The starting design is an 87-residue minibinder against glucokinase from Bacillota. Its N-terminal loop reaches into a glycine- and threonine-rich region of the target, while its second and third helices rest on a largely helical surface. Structures and outcomes here are all computed predictions, with nothing measured at the bench.

Target sequence: MIITFDIGGTSIKYGLIDEKKSELTFVERGEVDTDAKVIKGPGILKKVESIIQENQKTYEIKGIAISTAGMVDAQKGSIIYANENIPEYTGMGLKDYYERVFGIPCWMENDVNAAALGEAVFGAAKGAQSALMLTIGTGVGGALIIDEQVYHGYSGSAGEIGYMWLNGKHFENTGSTTALVHYVEEKTSQKGLNGKIIFERAKQGDLMCVEAIDVLCRNIIQGISNCVCLFNPQVVVLGGGIMAQKEYLEPIMQKYMQKFLNEEMYRNTTLKFATLQNQAGMAGAYAYWRKQEL

Starting binder: SIYDDENWYGDDDNPELDAEAEERGFDPRQAAGLTPEKVRAILAQTAAAIQAVRDSDDPDSEASQERIEILQVHAQPLERVLAFLLA

Predicted starting complex, target first:
Amino acid sequence: MIITFDIGGTSIKYGLIDEKKSELTFVERGEVDTDAKVIKGPGILKKVESIIQENQKTYEIKGIAISTAGMVDAQKGSIIYANENIPEYTGMGLKDYYERVFGIPCWMENDVNAAALGEAVFGAAKGAQSALMLTIGTGVGGALIIDEQVYHGYSGSAGEIGYMWLNGKHFENTGSTTALVHYVEEKTSQKGLNGKIIFERAKQGDLMCVEAIDVLCRNIIQGISNCVCLFNPQVVVLGGGIMAQKEYLEPIMQKYMQKFLNEEMYRNTTLKFATLQNQAGMAGAYAYWRKQEL
Amino acid sequence: SIYDDENWYGDDDNPELDAEAEERGFDPRQAAGLTPEKVRAILAQTAAAIQAVRDSDDPDSEASQERIEILQVHAQPLERVLAFLLA
């Protein structure tokens, strides 16, 4: 069994994967609160350790695969930088710690990179020679996958597409779920909205919410068109909680794909919605672990 | 997780429902919270909004044509939703 983790600021997901199966096979899954503000980086390290120890009572664990929030040095298995959402996480060497404690190989990746790798190996971009994943949430994340491997860039910052300039702002300030919420709250002078409320209203005939979602899709595809000019991926995968609305979003997204890509790029770029959802980070962490060890 | 965003909700994917939607050629979840009467009202409202743009001072402008297109894309799946609800 390979134990996998998806460490976020609010929750830690884990799962045990049967590495003897060719297809992605979870035999156990669980979730706990991260409690990051109280227990901090060192507490998270120990919480993960306790989960491994508990599962060792039932399973022979041969590897540890970690997807985590923060900037990750995937080769060293350490946190380059983490923000205030996970205090005291910056600089932690998770790979070396768990390999010392458990005597088994540990590999780790950034959560966006892991999710993209999971989709490329097991999910929506399976079989593609190259893929770009966008994650649409509070901000905009991105990852570049070439030949089933993450392209990290020189400093580990490849895929930081939220910082691209578009229409006088950073892309993530126009192409995120946060941007959608702000757009509607400004237009209506309402507070306490979220993406779920906005999509429910659009589906019930609120034409202002219909327009707001169209503006979001336009902004996302403008960002994608710039990335296609630089990377020319075979597949673009859209992820993030908002993509649960894929039946609503897909016709709008395809409309803008045709408008913004030149004819050659449009014919040769496939847009897909992520399929692994909450398992994507764990699947990608396992894919990375497998690449390093098998 | 990239899916644990407080500015977003997400109903988790359901592979069985995704497979059923593909088999049917229509996702029943698109009809959730709707009745035939509500869908007809939304279609009527959308048609009226399109007509208001066509009756405006500059219906052929880029902005007017974009608005008509947005409203048409909004309306397009609702006819299939109505057919599903009436079946």

Each variant mutates the baseline, the best binder so far, and its mutations carry forward only if it ranks higher.

What does Asn7Asp/Val73Leu do? In the binder's loop, Asn7 hydrogen-bonds to target Thr178, while Val73 in helix 3 rests against target Pro251 and Ile252.

Result: The modelled interface deteriorates. Asp7 loses the hydrogen bond, Leu73 shifts to target Ile252 and Lys255, and binder Glu66 replaces Glu69 as the partner of target Lys259. Neither mutation can be blamed separately.

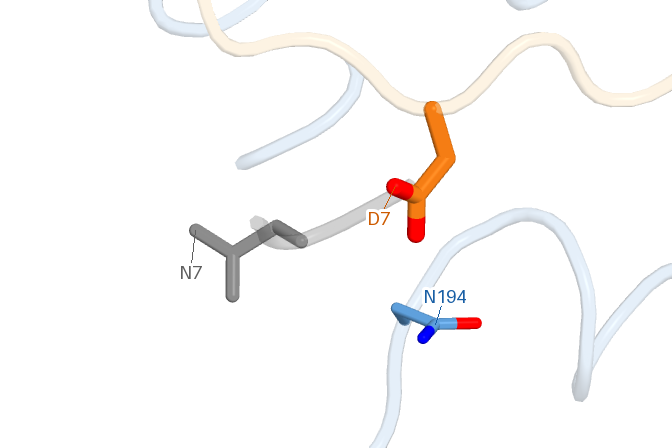
Asn7Asp near target Asn194, with the old binder overlaid on the new pose, the old side chain gray, the new orange and the target blue. Each close-up shows one of several predicted models, with close polar atoms joined by dashes; the text goes by what most predictions agree on, which may be fewer bonds.

How does Asn7Tyr fare? It puts an aromatic ring in place of the small amide bonded to target Thr178.

Result: Predicted binding is essentially unchanged. Tyr7 lies against target Thr178 and Val181 and hydrogen-bonds to His182 and, backbone to backbone, Gly195. Losses elsewhere, including binder Asp4's bond to target Ser11, may offset these gains.

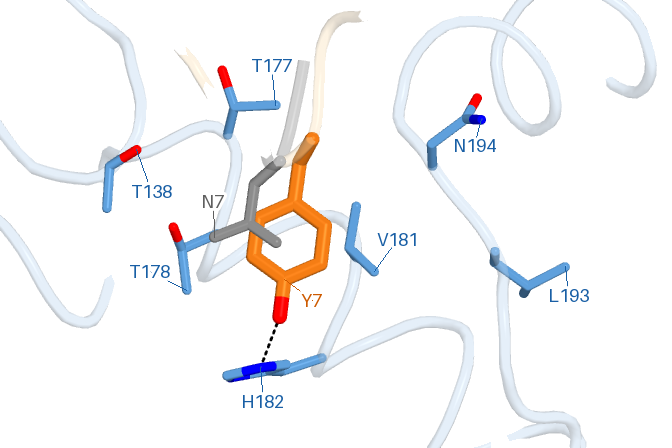
Asn7Tyr among target Thr177, Thr178, Val181 and His182.

What follows from Tyr9Asn? The binder's loop tyrosine touches target Gly195 and Lys196 and hydrogen-bonds to Gln245.

Result: The variant ranks higher and becomes the baseline. Asn9 bonds through its backbone to target Lys196. Binder Asp5 and Asn7 gain contacts with target Thr177 and Val181 respectively, although binder Asp4 loses its links to target Ser11 and Lys13. The smaller side chain may let the loop settle more favorably.

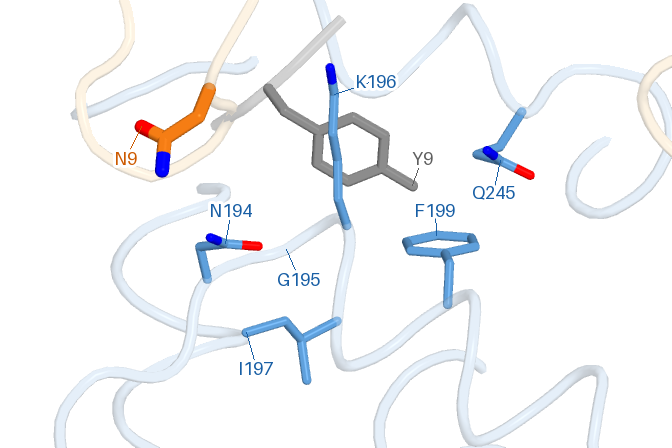
Tyr9Asn beside target Gly195, Lys196 and Gln245.

What happens with Ser1Ala/Glu69Trp? The binder's terminal Ser1 hydrogen-bonds to target Asp6, and Glu69 in helix 3 forms a salt bridge with target Lys259.

Result: The pair underperforms badly in silico, and the binder cannot be placed reliably. Lost polar contacts or tryptophan's bulk could be responsible, but the two effects cannot be separated.

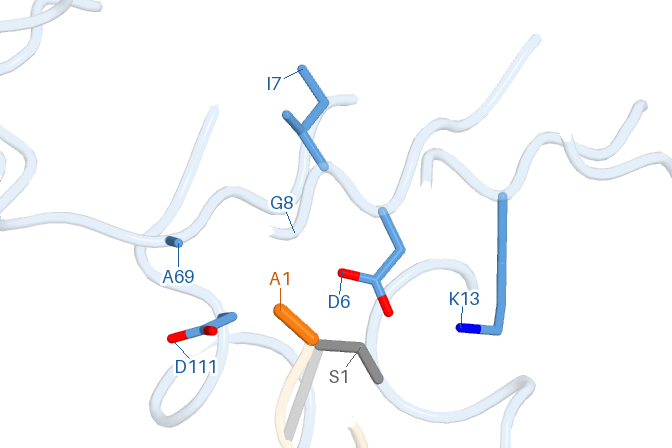
Ser1Ala with target Asp6, Lys13 and Asp111.

Does Ile42Val matter? This residue in binder helix 2 sits against target Gln204 and Gly205, and valine is one carbon smaller.

Result: The modelled interface improves greatly, and Val42 joins the baseline. It touches the same target residues, while binder Gln30 gains a bond to the backbone of target Ala244 and binder Pro77 meets target Tyr248. Trimming the side chain may let nearby segments seat better, though the local contacts hardly explain so large a gain.

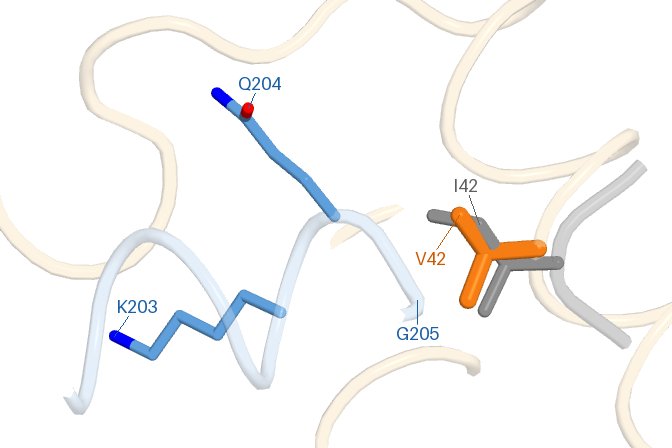
Ile42Val against target Lys203, Gln204 and Gly205.

What is the effect of Asp12Leu? The binder's loop aspartate pairs with the charge of target Lys196 and touches Ala244.

Result: The ranking holds about level. Leu12 contacts target Gly241 and Ala244, perhaps compensating for the lost salt bridge and several lost contacts along the loop.

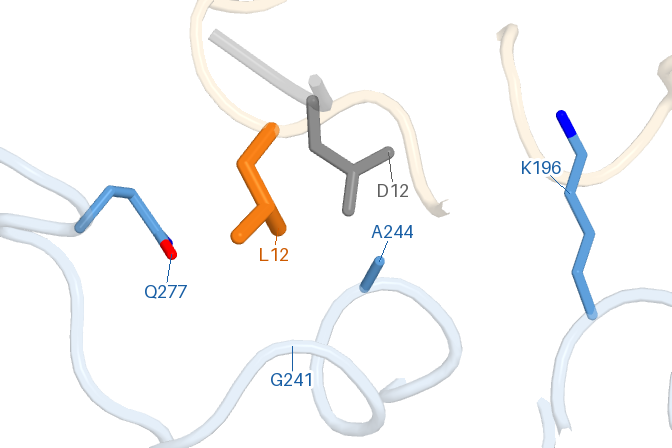
Asp12Leu near target Lys196, Gly241 and Ala244.

How does Glu69Leu compare? It removes the helix 3 charge that pairs with target Lys259.

Result: The variant roughly ties in silico. Leu69 leans on target Lys255, and binder Glu66 takes over the bridge to Lys259, which may cushion the change.

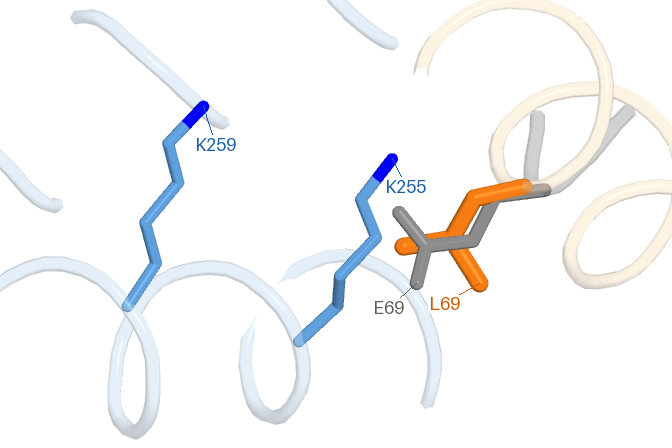
Glu69Leu beside target Lys255 and Lys259.

What comes of Leu34Ala/Gln45Met? Binder loop residue Leu34 lies against target Lys203, while Gln45 in helix 2 touches target Gly205 and hydrogen-bonds to its backbone.

Result: Predicted binding is sharply reduced, and no dependable pose emerges. Alanine offers less packing surface and methionine cannot replace the amide's hydrogen bond, so either or both may loosen the hold on this patch.

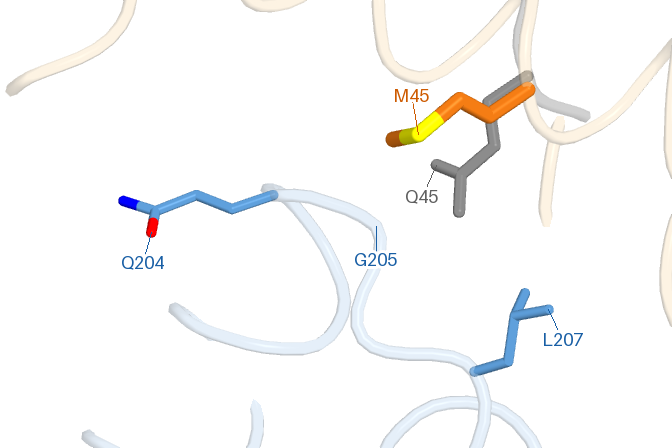
Gln45Met with target Gln204, Gly205 and Leu207.

What about Leu78Asn? This leucine in binder helix 3 also rests on target Lys203.

Result: The variant is far inferior by the score. Asn78 hydrogen-bonds to the backbone of Lys203 and binder His74 gains contacts, but binder Lys38, Val42 and Gln45 lose packing at target Gln204 and Gly205. A new polar bond seems a poor exchange for a hydrophobic side chain that may help position both helices.

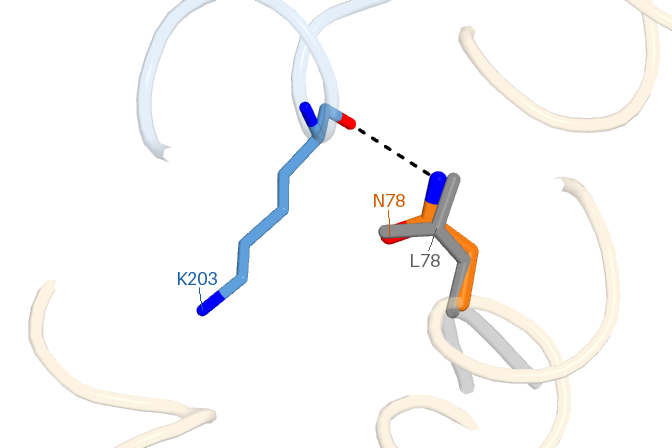
Leu78Asn next to target Lys203.

Does Arg67Lys make a difference? In the baseline, this helix 3 arginine only grazes target Leu207.

Result: The modelled interface is about as good as before. Lys67 makes no consistent contact with the target, suggesting a peripheral position.

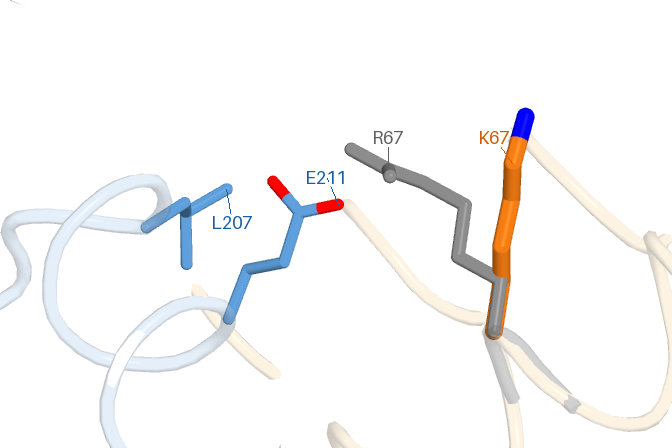
Arg67Lys near target Leu207 and Glu211.

Where does Glu69Gln land? It keeps the side chain's size but removes the charge that pairs with target Lys259.

Result: It ranks alongside the baseline. Gln69 merely brushes target Lys255. Since leucine is also tolerated, a salt bridge from this position appears dispensable.

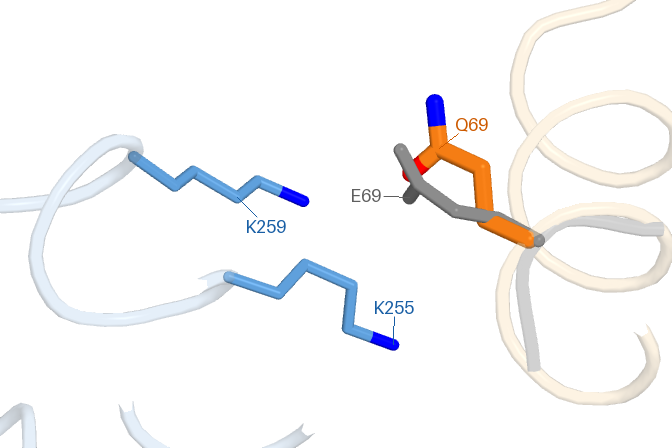
Glu69Gln with target Lys255 and Lys259.

How does Gln30Glu/Pro77Phe perform? Binder loop residue Gln30 hydrogen-bonds to target Lys203 and the Ala244 backbone and touches Glu247. Pro77, in helix 3, contacts target Tyr248.

Result: The pair outperforms the baseline in silico, and both mutations are kept. Glu30 hydrogen-bonds to the backbone of target Lys246, Glu247 and Tyr248, while Phe77 spans target Lys203, Glu247 and Tyr248. Backbone amides at the start of a helix suit a carboxylate, perhaps outweighing repulsion from Glu247, and the ring offers broad packing. Either mutation, or both, may supply the gain.

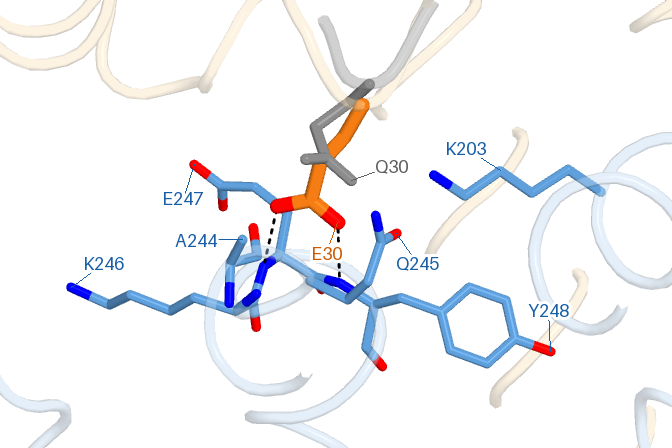
Gln30Glu among target Lys203, Lys246, Glu247 and Tyr248.

What does Asp12Asn change? Binder Asp12 now lacks its salt bridge and only skims target Ala244.

Result: Predicted binding stays about the same. Asn12 adds a hydrogen bond to the backbone of target Gly241, which may do little more than replace a bond to water.

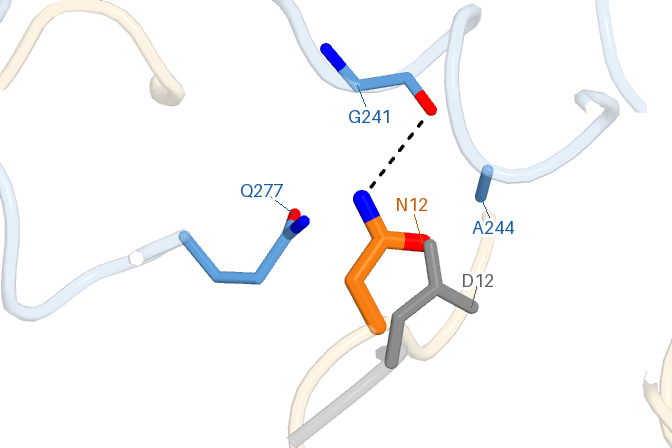
Asp12Asn near target Gly241, Ala244 and Gln277.

How does Phe77Leu fare? The ring in binder helix 3 covers target Lys203, Glu247 and Tyr248.

Result: The variant ranks lower. Leu77 still meets Glu247 and Tyr248 but no longer reaches Lys203. This single change suggests that phenylalanine's breadth contributes, though it leaves the share of binder Glu30 unknown.

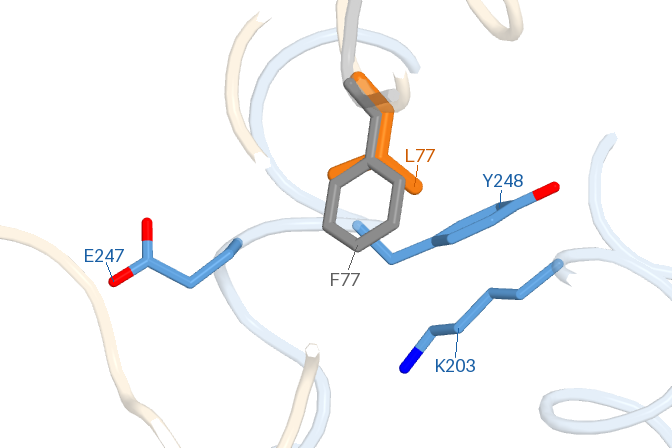
Phe77Leu against target Lys203, Glu247 and Tyr248.

What does Asn7Asp do alone? Binder Asn7 now touches target Thr177 and Val181 and hydrogen-bonds to Thr178 and, through the backbones, Gly195.

Result: The variant is comparable by the score. Asp7 keeps all these contacts, and restored salt bridges from binder Asp4 and Arg67 to target Lys13 and Glu211 bring no clear benefit. This casts suspicion on Val73Leu in the earlier pair, although the baseline has since changed.

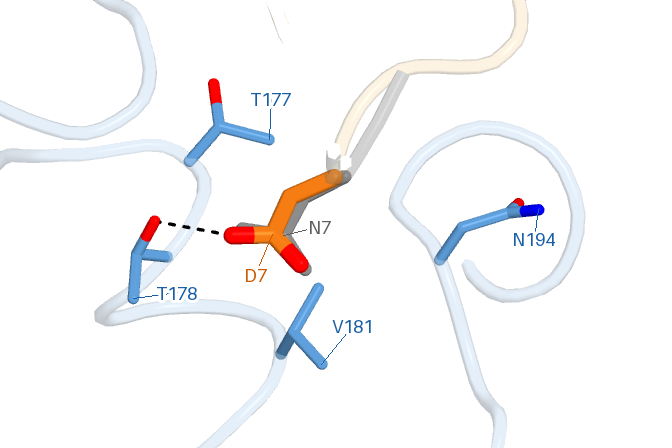
Asn7Asp beside target Thr177, Thr178 and Val181.

What happens with Asp12Gly? It removes a binder loop side chain that has only slight contact with target Ala244.

Result: The ranking scarcely moves. Gly12 grazes target Asn278, and the tolerance of leucine, asparagine and glycine suggests that this position contributes little.

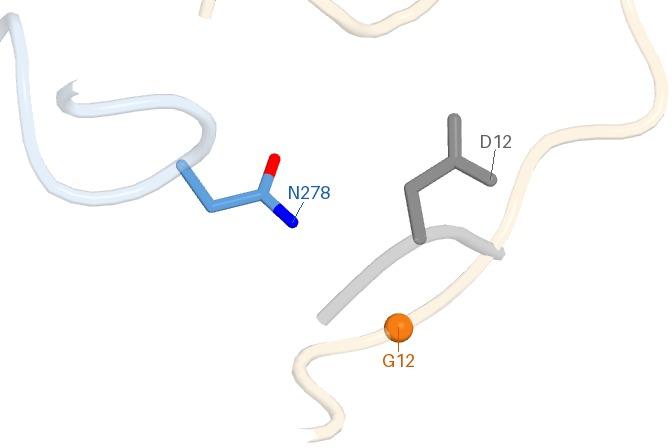
Asp12Gly near target Asn278, with the old binder overlaid on the new pose.

The best design carries Tyr9Asn/Gln30Glu/Ile42Val/Pro77Phe. It ranks far above the start, and its interface is predicted with confidence.

Final binder: SIYDDENWNGDDDNPELDAEAEERGFDPREAAGLTPEKVRAVLAQTAAAIQAVRDSDDPDSEASQERIEILQVHAQFLERVLAFLLA

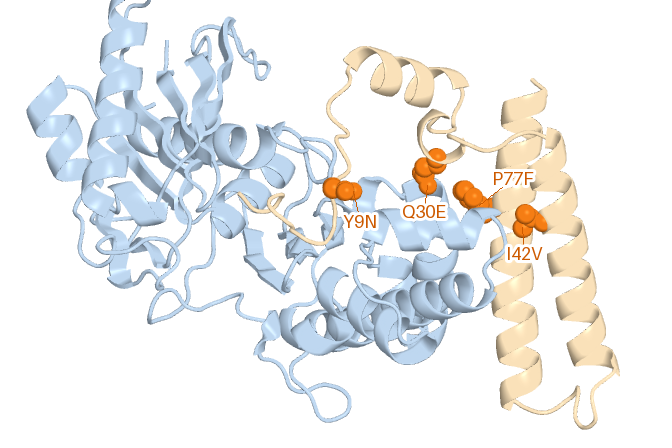
The final complex, with the target pale blue, the binder pale orange and the side chains that differ from the start as orange spheres.

The predictions favor a binder that fits closely around target Lys203 to Gly205 and Lys246 to Tyr248. On the binder, that means a compact valine at 42, a broad aromatic ring at 77 and hydrophobic leucine at 78. Glutamate at 30 suits the target's backbone, and Leu34 and Gln45 are worth preserving, though the evidence for these comes from paired mutations. Binder Val73 and His74 extend the helix 3 contact.

In the binder's N-terminal loop, Ile2, Tyr3 and Trp8 provide modelled packing and Asp5 bonds to target threonines, though none is tested by mutation. Asparagine is preferred to tyrosine at 9, while positions 7, 12, 67 and 69 tolerate the single substitutions tried.

The predictions argue against leucine at 77, asparagine at 78, and the pairs Leu34Ala/Gln45Met, Ser1Ala/Glu69Trp and Asn7Asp/Val73Leu. Overall, they reward well-sized side chains more reliably than an extra hydrogen bond or salt bridge.